# Nanobody design against an N-acetyltransferase

Target N-acetyltransferase: MNIDSLMIDEISELYKSVGWTNYTKDTARLARAFEQSESLIKRNGEGKIIGIVRWITDFATIAFIQDILIHPRYQRQGIGKVLLNEALEKITSYGPVQIELLTDDTEKTKKFYESVGFVQVKEMGGISYVIDTRRKKVLFGNDK

Starting nanobody, numbered sequentially along the chain: EVQLVESGGGLVQAGGSLRLSCVASGITIENDFLAWYRQPPGNERDWVATIYRSTAVYADSVKGRFTVSRDNAKNTLYLQMNSLEPEDTATYYCWDLDNDIWGQGTLVTVSS

Structure prediction before any mutation:
């Protein structure tokens, strides 16, 4: 994806608004992440970015949904689920693919992802392993 | 001029049904994020349902009872409300996120 500097600043503002600051201190790194991934970006009537779904894919076998962000003023209004469904439709158009994500282990988050068809990996007889090299605890769902 | 106009509110007995309409003029809503909200008497405005293209999402309190839809040829958003309960009493508003436009509201009163 081709991302200019104005757009990356707008994207960074959304990340900051939800408290996801791990990447916003280095806008070049954030720009690289968006250039190397697929995304859906939702703007409001004033042109402000208020929602993003971003995923990493080979367009053939796997997609990993890395980010789902909704601006705090627009949360809990079904926008996140609508954007996620749009992303899932686009991903499934690649053909049969495995779609994965990592998230916090809360009842709210479980209901959200199960409502669009995800199941937990353990229900399929598997587990996931992670190394988080960002030197901080991986915070699944910063929705405290 | 751009506006959304709700209609179809009224008094209905518990267990009954109503269909609300939200007619848009001055804009085309076909590719917009559209939502219904409601404001119960003396309370804050609560989200009810959102629709975009073929995807509809509902608040837990109305799932299975309410259905949001739209007719693009009539530029109209609908809310079908079934199995109404007294707590569904509210002024119902439609909202277009893409244009940031609200309707004026239509009152629904559900009697027990």

All structures here are computed, and each effect reflects a model's assessment of the interface rather than a measurement.

## CDR3 and CDR2 around target K42 and Q77

Step 1 paired L97→Q with D98→Y in CDR3 and came out far behind the starting design in the prediction. Binder L97 had rested against target I50, Y74 and I79, with a backbone hydrogen bond to G45, while D98 formed a salt bridge with target K42. The variant could not be placed reliably. Making the leucine polar or removing the charge could each have been responsible.

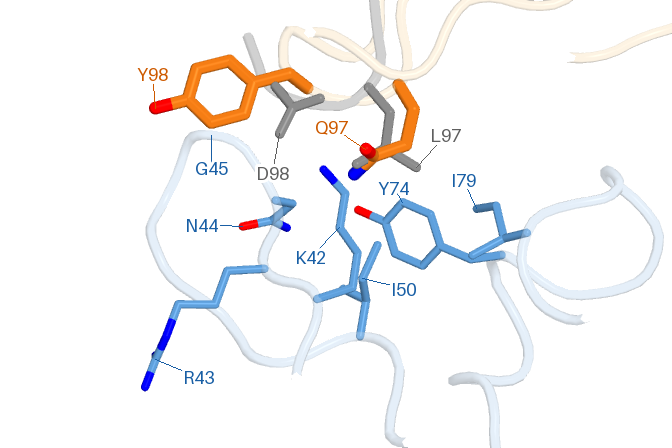
L97→Q and D98→Y near target K42, G45, I50, Y74 and I79, with old side chains gray, new ones orange and target residues blue. These views use one predicted model apiece and draw its polar contacts as dashes; the discussion ignores those that don't recur across predictions.

In step 2, T50→N in CDR2 fell far behind in the prediction. The threonine had hydrogen-bonded to the backbone of target Q77, and the variant had no dependable binding mode. Asparagine can also form hydrogen bonds, so the site may depend on threonine's compact, branched shape.

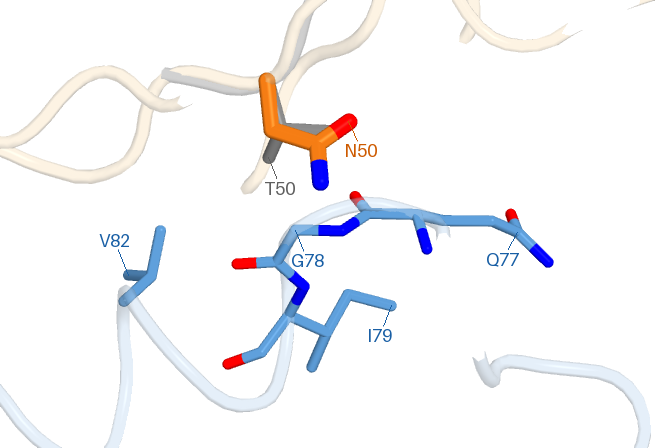
T50→N laid onto the earlier design's pose, near target Q77, G78, I79 and V82.

Step 3 tried D98→G alone, and the prediction put it far behind. Glycine removed the carboxylate that had paired with target K42, and no trustworthy complex emerged. The lost salt bridge was a likely cause, though a more flexible loop may have contributed.

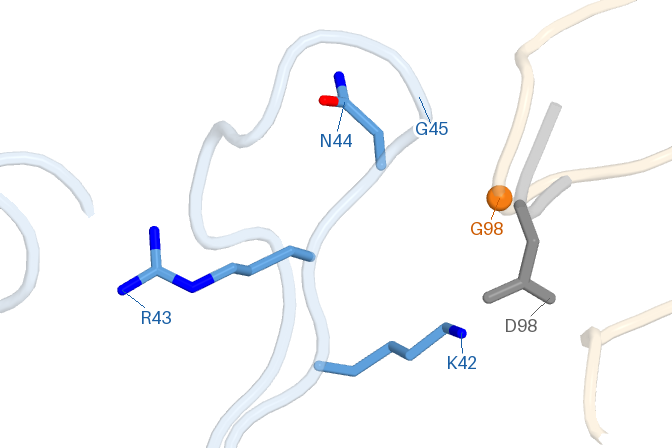
D98→G beside target K42, R43, N44 and G45.

T55→I and D100→P, combined in step 4, finished far behind in the prediction. T55 in CDR2 had leaned on target V82, and D100 in CDR3 had sat near the like-charged target E46. The model could not settle on a pose. Isoleucine adds bulk and proline constrains the backbone, but their effects could not be separated.

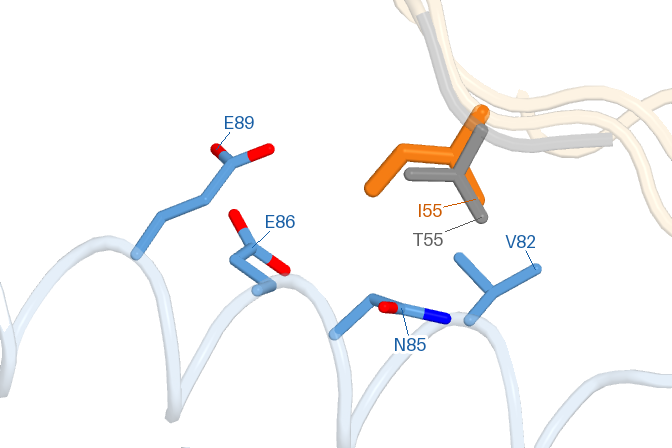
T55→I near target V82, N85, E86 and E89.

## The target's hydrophobic patch and charged neighbors

Step 5 introduced F33→M in CDR1 with L97→Y and came out behind in the prediction. Methionine kept phenylalanine's contacts with target K42, I79, V82 and L83. Tyrosine retained Y74, I79 and the backbone bond to G45, but lost I50 and added a hydrogen bond to Q77. Binder S54 also gained a hydrogen bond to target E89. Poorer packing at I50 may have outweighed these gains, although neither mutation was tried alone.

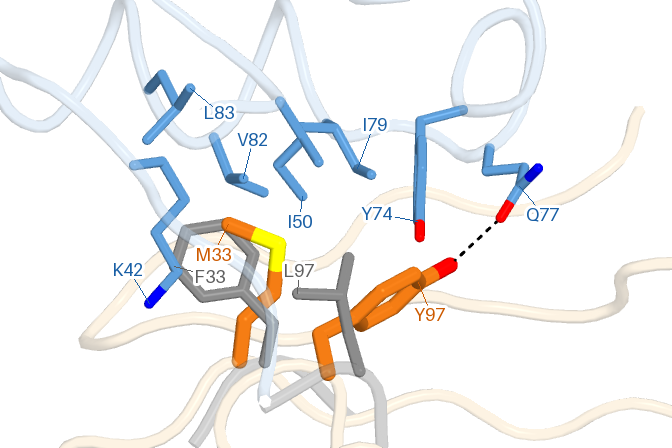
F33→M and L97→Y among target K42, I50, Y74, Q77, I79, V82 and L83.

With R53→G and T55→S in CDR2, step 6 trailed the working design in the prediction. R53 had lain against target E86 and formed a salt bridge with it, whereas glycine made no lasting contact. At position 55, serine traded packing on target V82 for a hydrogen bond to N85. The pair thus gave up both a charge interaction and a nonpolar contact.

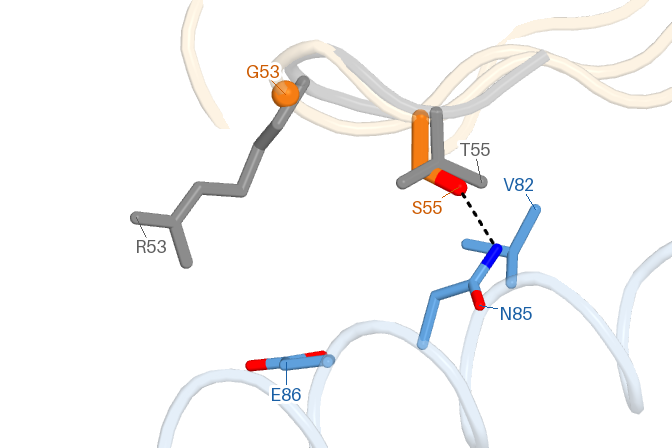
R53→G and T55→S near target V82, N85 and E86.

The prediction for step 7, D98→E, came out far behind. Glutamate preserved the charge that had attracted target K42, yet the nanobody no longer docked convincingly. Together with the glycine result, this suggested that the site needed both an acid and aspartate's shorter reach.

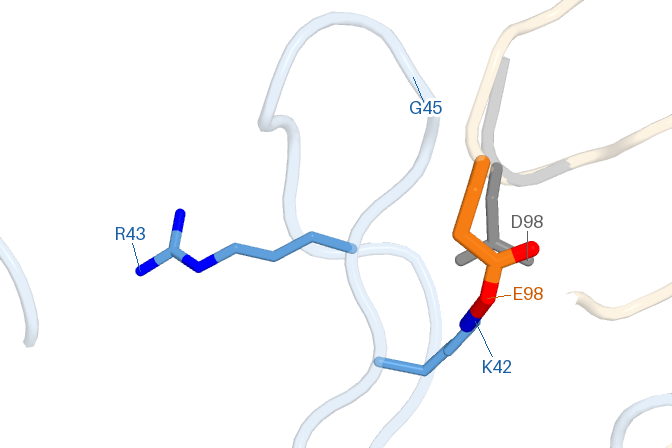
D98→E beside target K42, R43 and G45.

Step 8, R53→T, landed behind in the prediction. Threonine still reached target E86, but a hydrogen bond replaced arginine's salt bridge and packing. A short, neutral side chain was apparently a poorer partner for this acidic part of the helix.

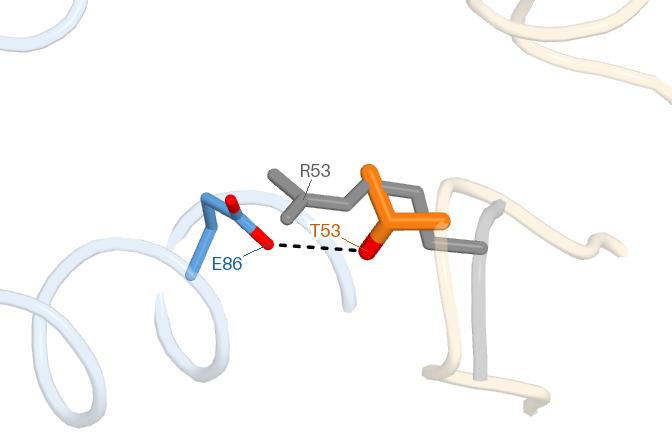
R53→T opposite target E86.

R53→G was tested by itself in step 9 and came out behind in the prediction. The position again lost its hold on target E86. Removing arginine was therefore enough to cause a setback like that of step 6, leaving the effect of T55→S uncertain.

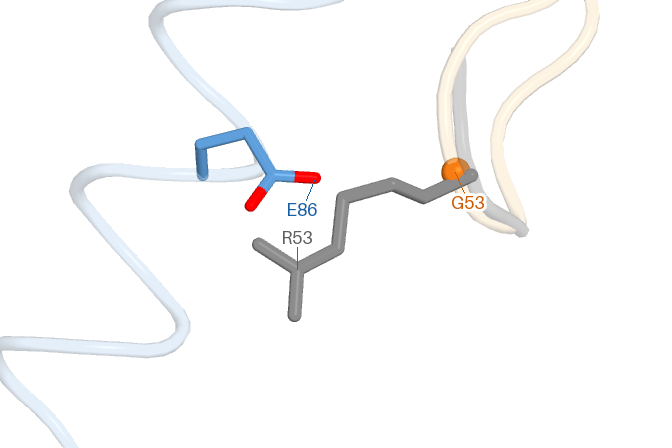
R53→G opposite target E86.

## CDR3 along target Y74 and the G45 loop

In step 10, L97→A ended far behind in the prediction. Leucine had spanned target I50, Y74 and I79, and with alanine the model found no reliable arrangement. A methyl group was probably too small to cover this patch. The earlier glutamine and tyrosine variants were also consistent with a preference for leucine's size and nonpolar character, though both carried a second mutation.

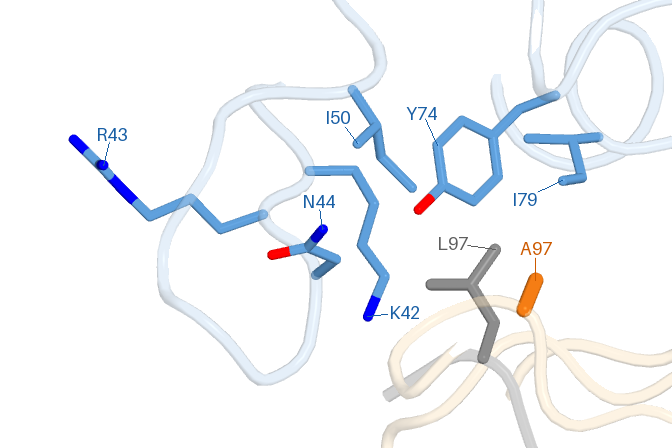
L97→A near target K42, I50, Y74 and I79.

Step 11 made W95→A, which the prediction placed far behind. The tryptophan had packed against target Y74, and without it the pose became uncertain. Its broad ring may have supported the CDR3 loop as well as covering the tyrosine.

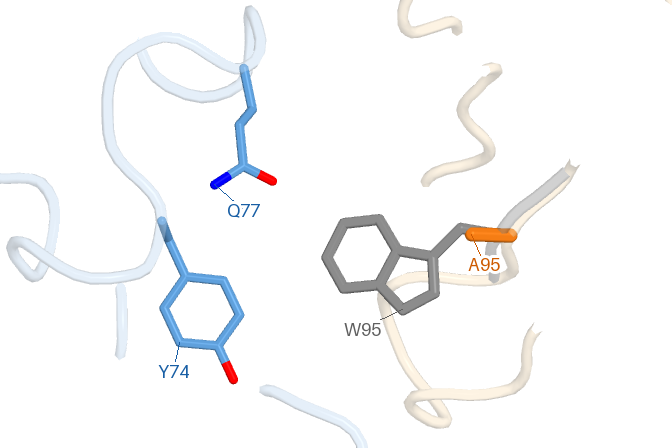
W95→A laid onto the earlier design's pose, near target Y74 and Q77.

D100→S, in step 12, came out ahead in the prediction. Where aspartate had held a negative charge near target E46, serine hydrogen-bonded to E46 and to the backbone of G45. Replacing repulsion with a small hydrogen-bond donor likely explained the gain, even though binder F33 lost contact with target I79. This variant became the working design.

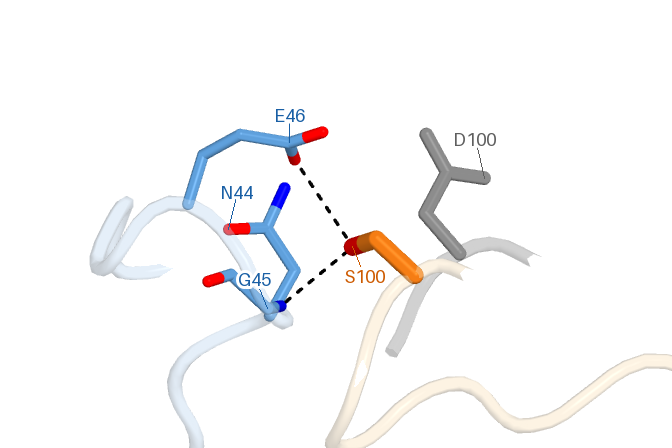
D100→S beside target N44, G45 and E46.

## The CDR loops around target V82 and E86

Step 13 added R53→N and N99→S and fell far behind the working design in the prediction. By then R53 formed salt bridges with both target E86 and E89, while N99 in CDR3 only grazed target G45. No credible pose remained. Losing arginine was a plausible cause given steps 8 and 9, but a contribution from serine could not be excluded.

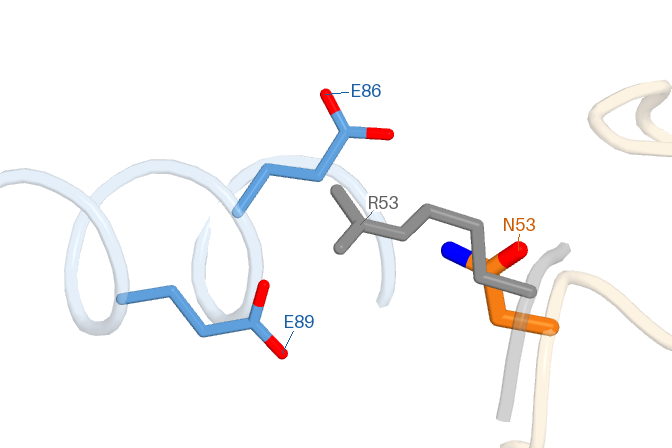
R53→N near target E86 and E89.

Y52→H in CDR2 and N99→H together made up step 14, which pulled ahead in the prediction. H52 kept tyrosine's packing on target V82 but not on E86, and H99 merely brushed G45, as asparagine had. Elsewhere, binder F33 regained target I79 and R53 lost its salt bridge to E89. These contacts did not clearly explain the gain, and neither histidine could be credited alone. Both joined S100 in the working design.

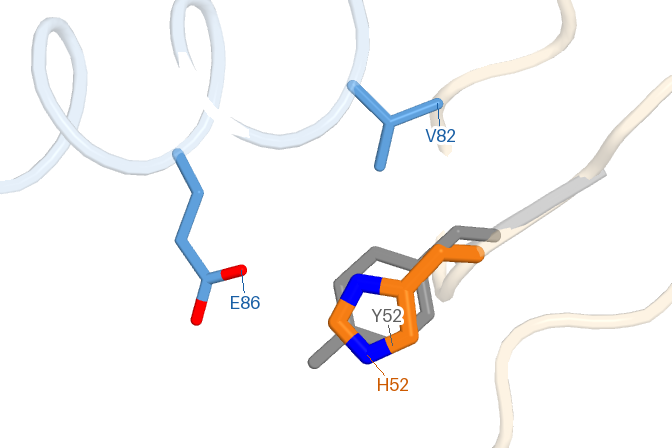
Y52→H near target V82 and E86.

Step 15 tested F33→K and came out far behind in the prediction. Phenylalanine had sat against target K42, I79, V82 and L83, and the lysine variant could not be positioned with confidence. A positive charge was probably ill suited to a largely nonpolar site bordered by another lysine.

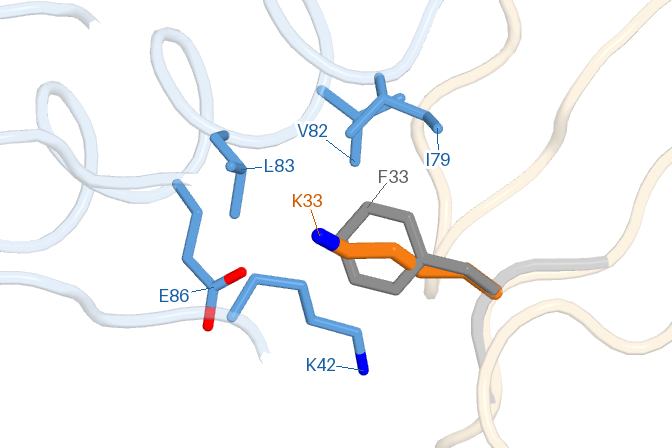
F33→K laid onto the earlier design's pose, near target K42, I79, V82, L83 and E86.

In step 16, F33→I moved ahead in the prediction. Isoleucine touched the same target residues, K42, I79, V82 and L83. Binder T50 gained packing on target G78, and R53 packed on E86 and recovered its salt bridge to E89, while binder D60 lost one to target K111. The smaller, branched side chain may have let CDR2 settle more snugly against the helix. The mutation was kept.

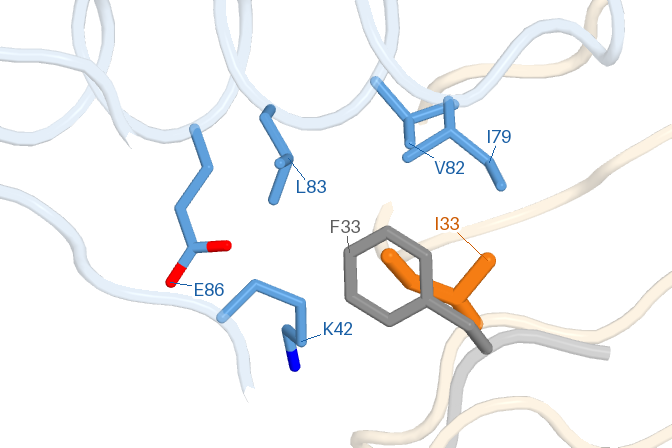
F33→I near target K42, I79, V82, L83 and E86.

## The whole interface

The best design carried F33→I, Y52→H, N99→H and D100→S. It came out far ahead of the start in the prediction, with a confidently modelled interface.

Final nanobody: EVQLVESGGGLVQAGGSLRLSCVASGITIENDILAWYRQPPGNERDWVATIHRSTAVYADSVKGRFTVSRDNAKNTLYLQMNSLEPEDTATYYCWDLDHSIWGQGTLVTVSS

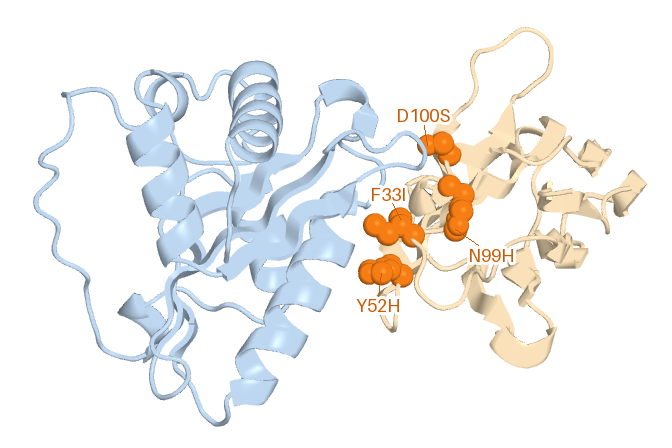
The final complex, with the target pale blue, the binder pale orange and side chains that differ from the start as orange spheres.

The predictions favor a nonpolar core: binder I33 against target I79, V82 and L83, L97 across I50, Y74 and I79, and the large W95 ring on Y74. Lysine at 33 and alanine at 95 or 97 are best avoided.

Around that core, they favor aspartate at binder 98 for target K42, arginine at 53 for the acidic E86 and E89, and a small hydroxyl at 100 beside the G45 loop, in place of an acid facing E46. Threonine at 50 suits the target's Q77 backbone, alongside binder framework residues Y37 and W47, which also held Q77 but were never varied. The histidines at 52 and 99 are supported only as a pair. Side-chain shape appears to matter as much as chemical class, since even D98→E and T50→N fell far behind in the prediction.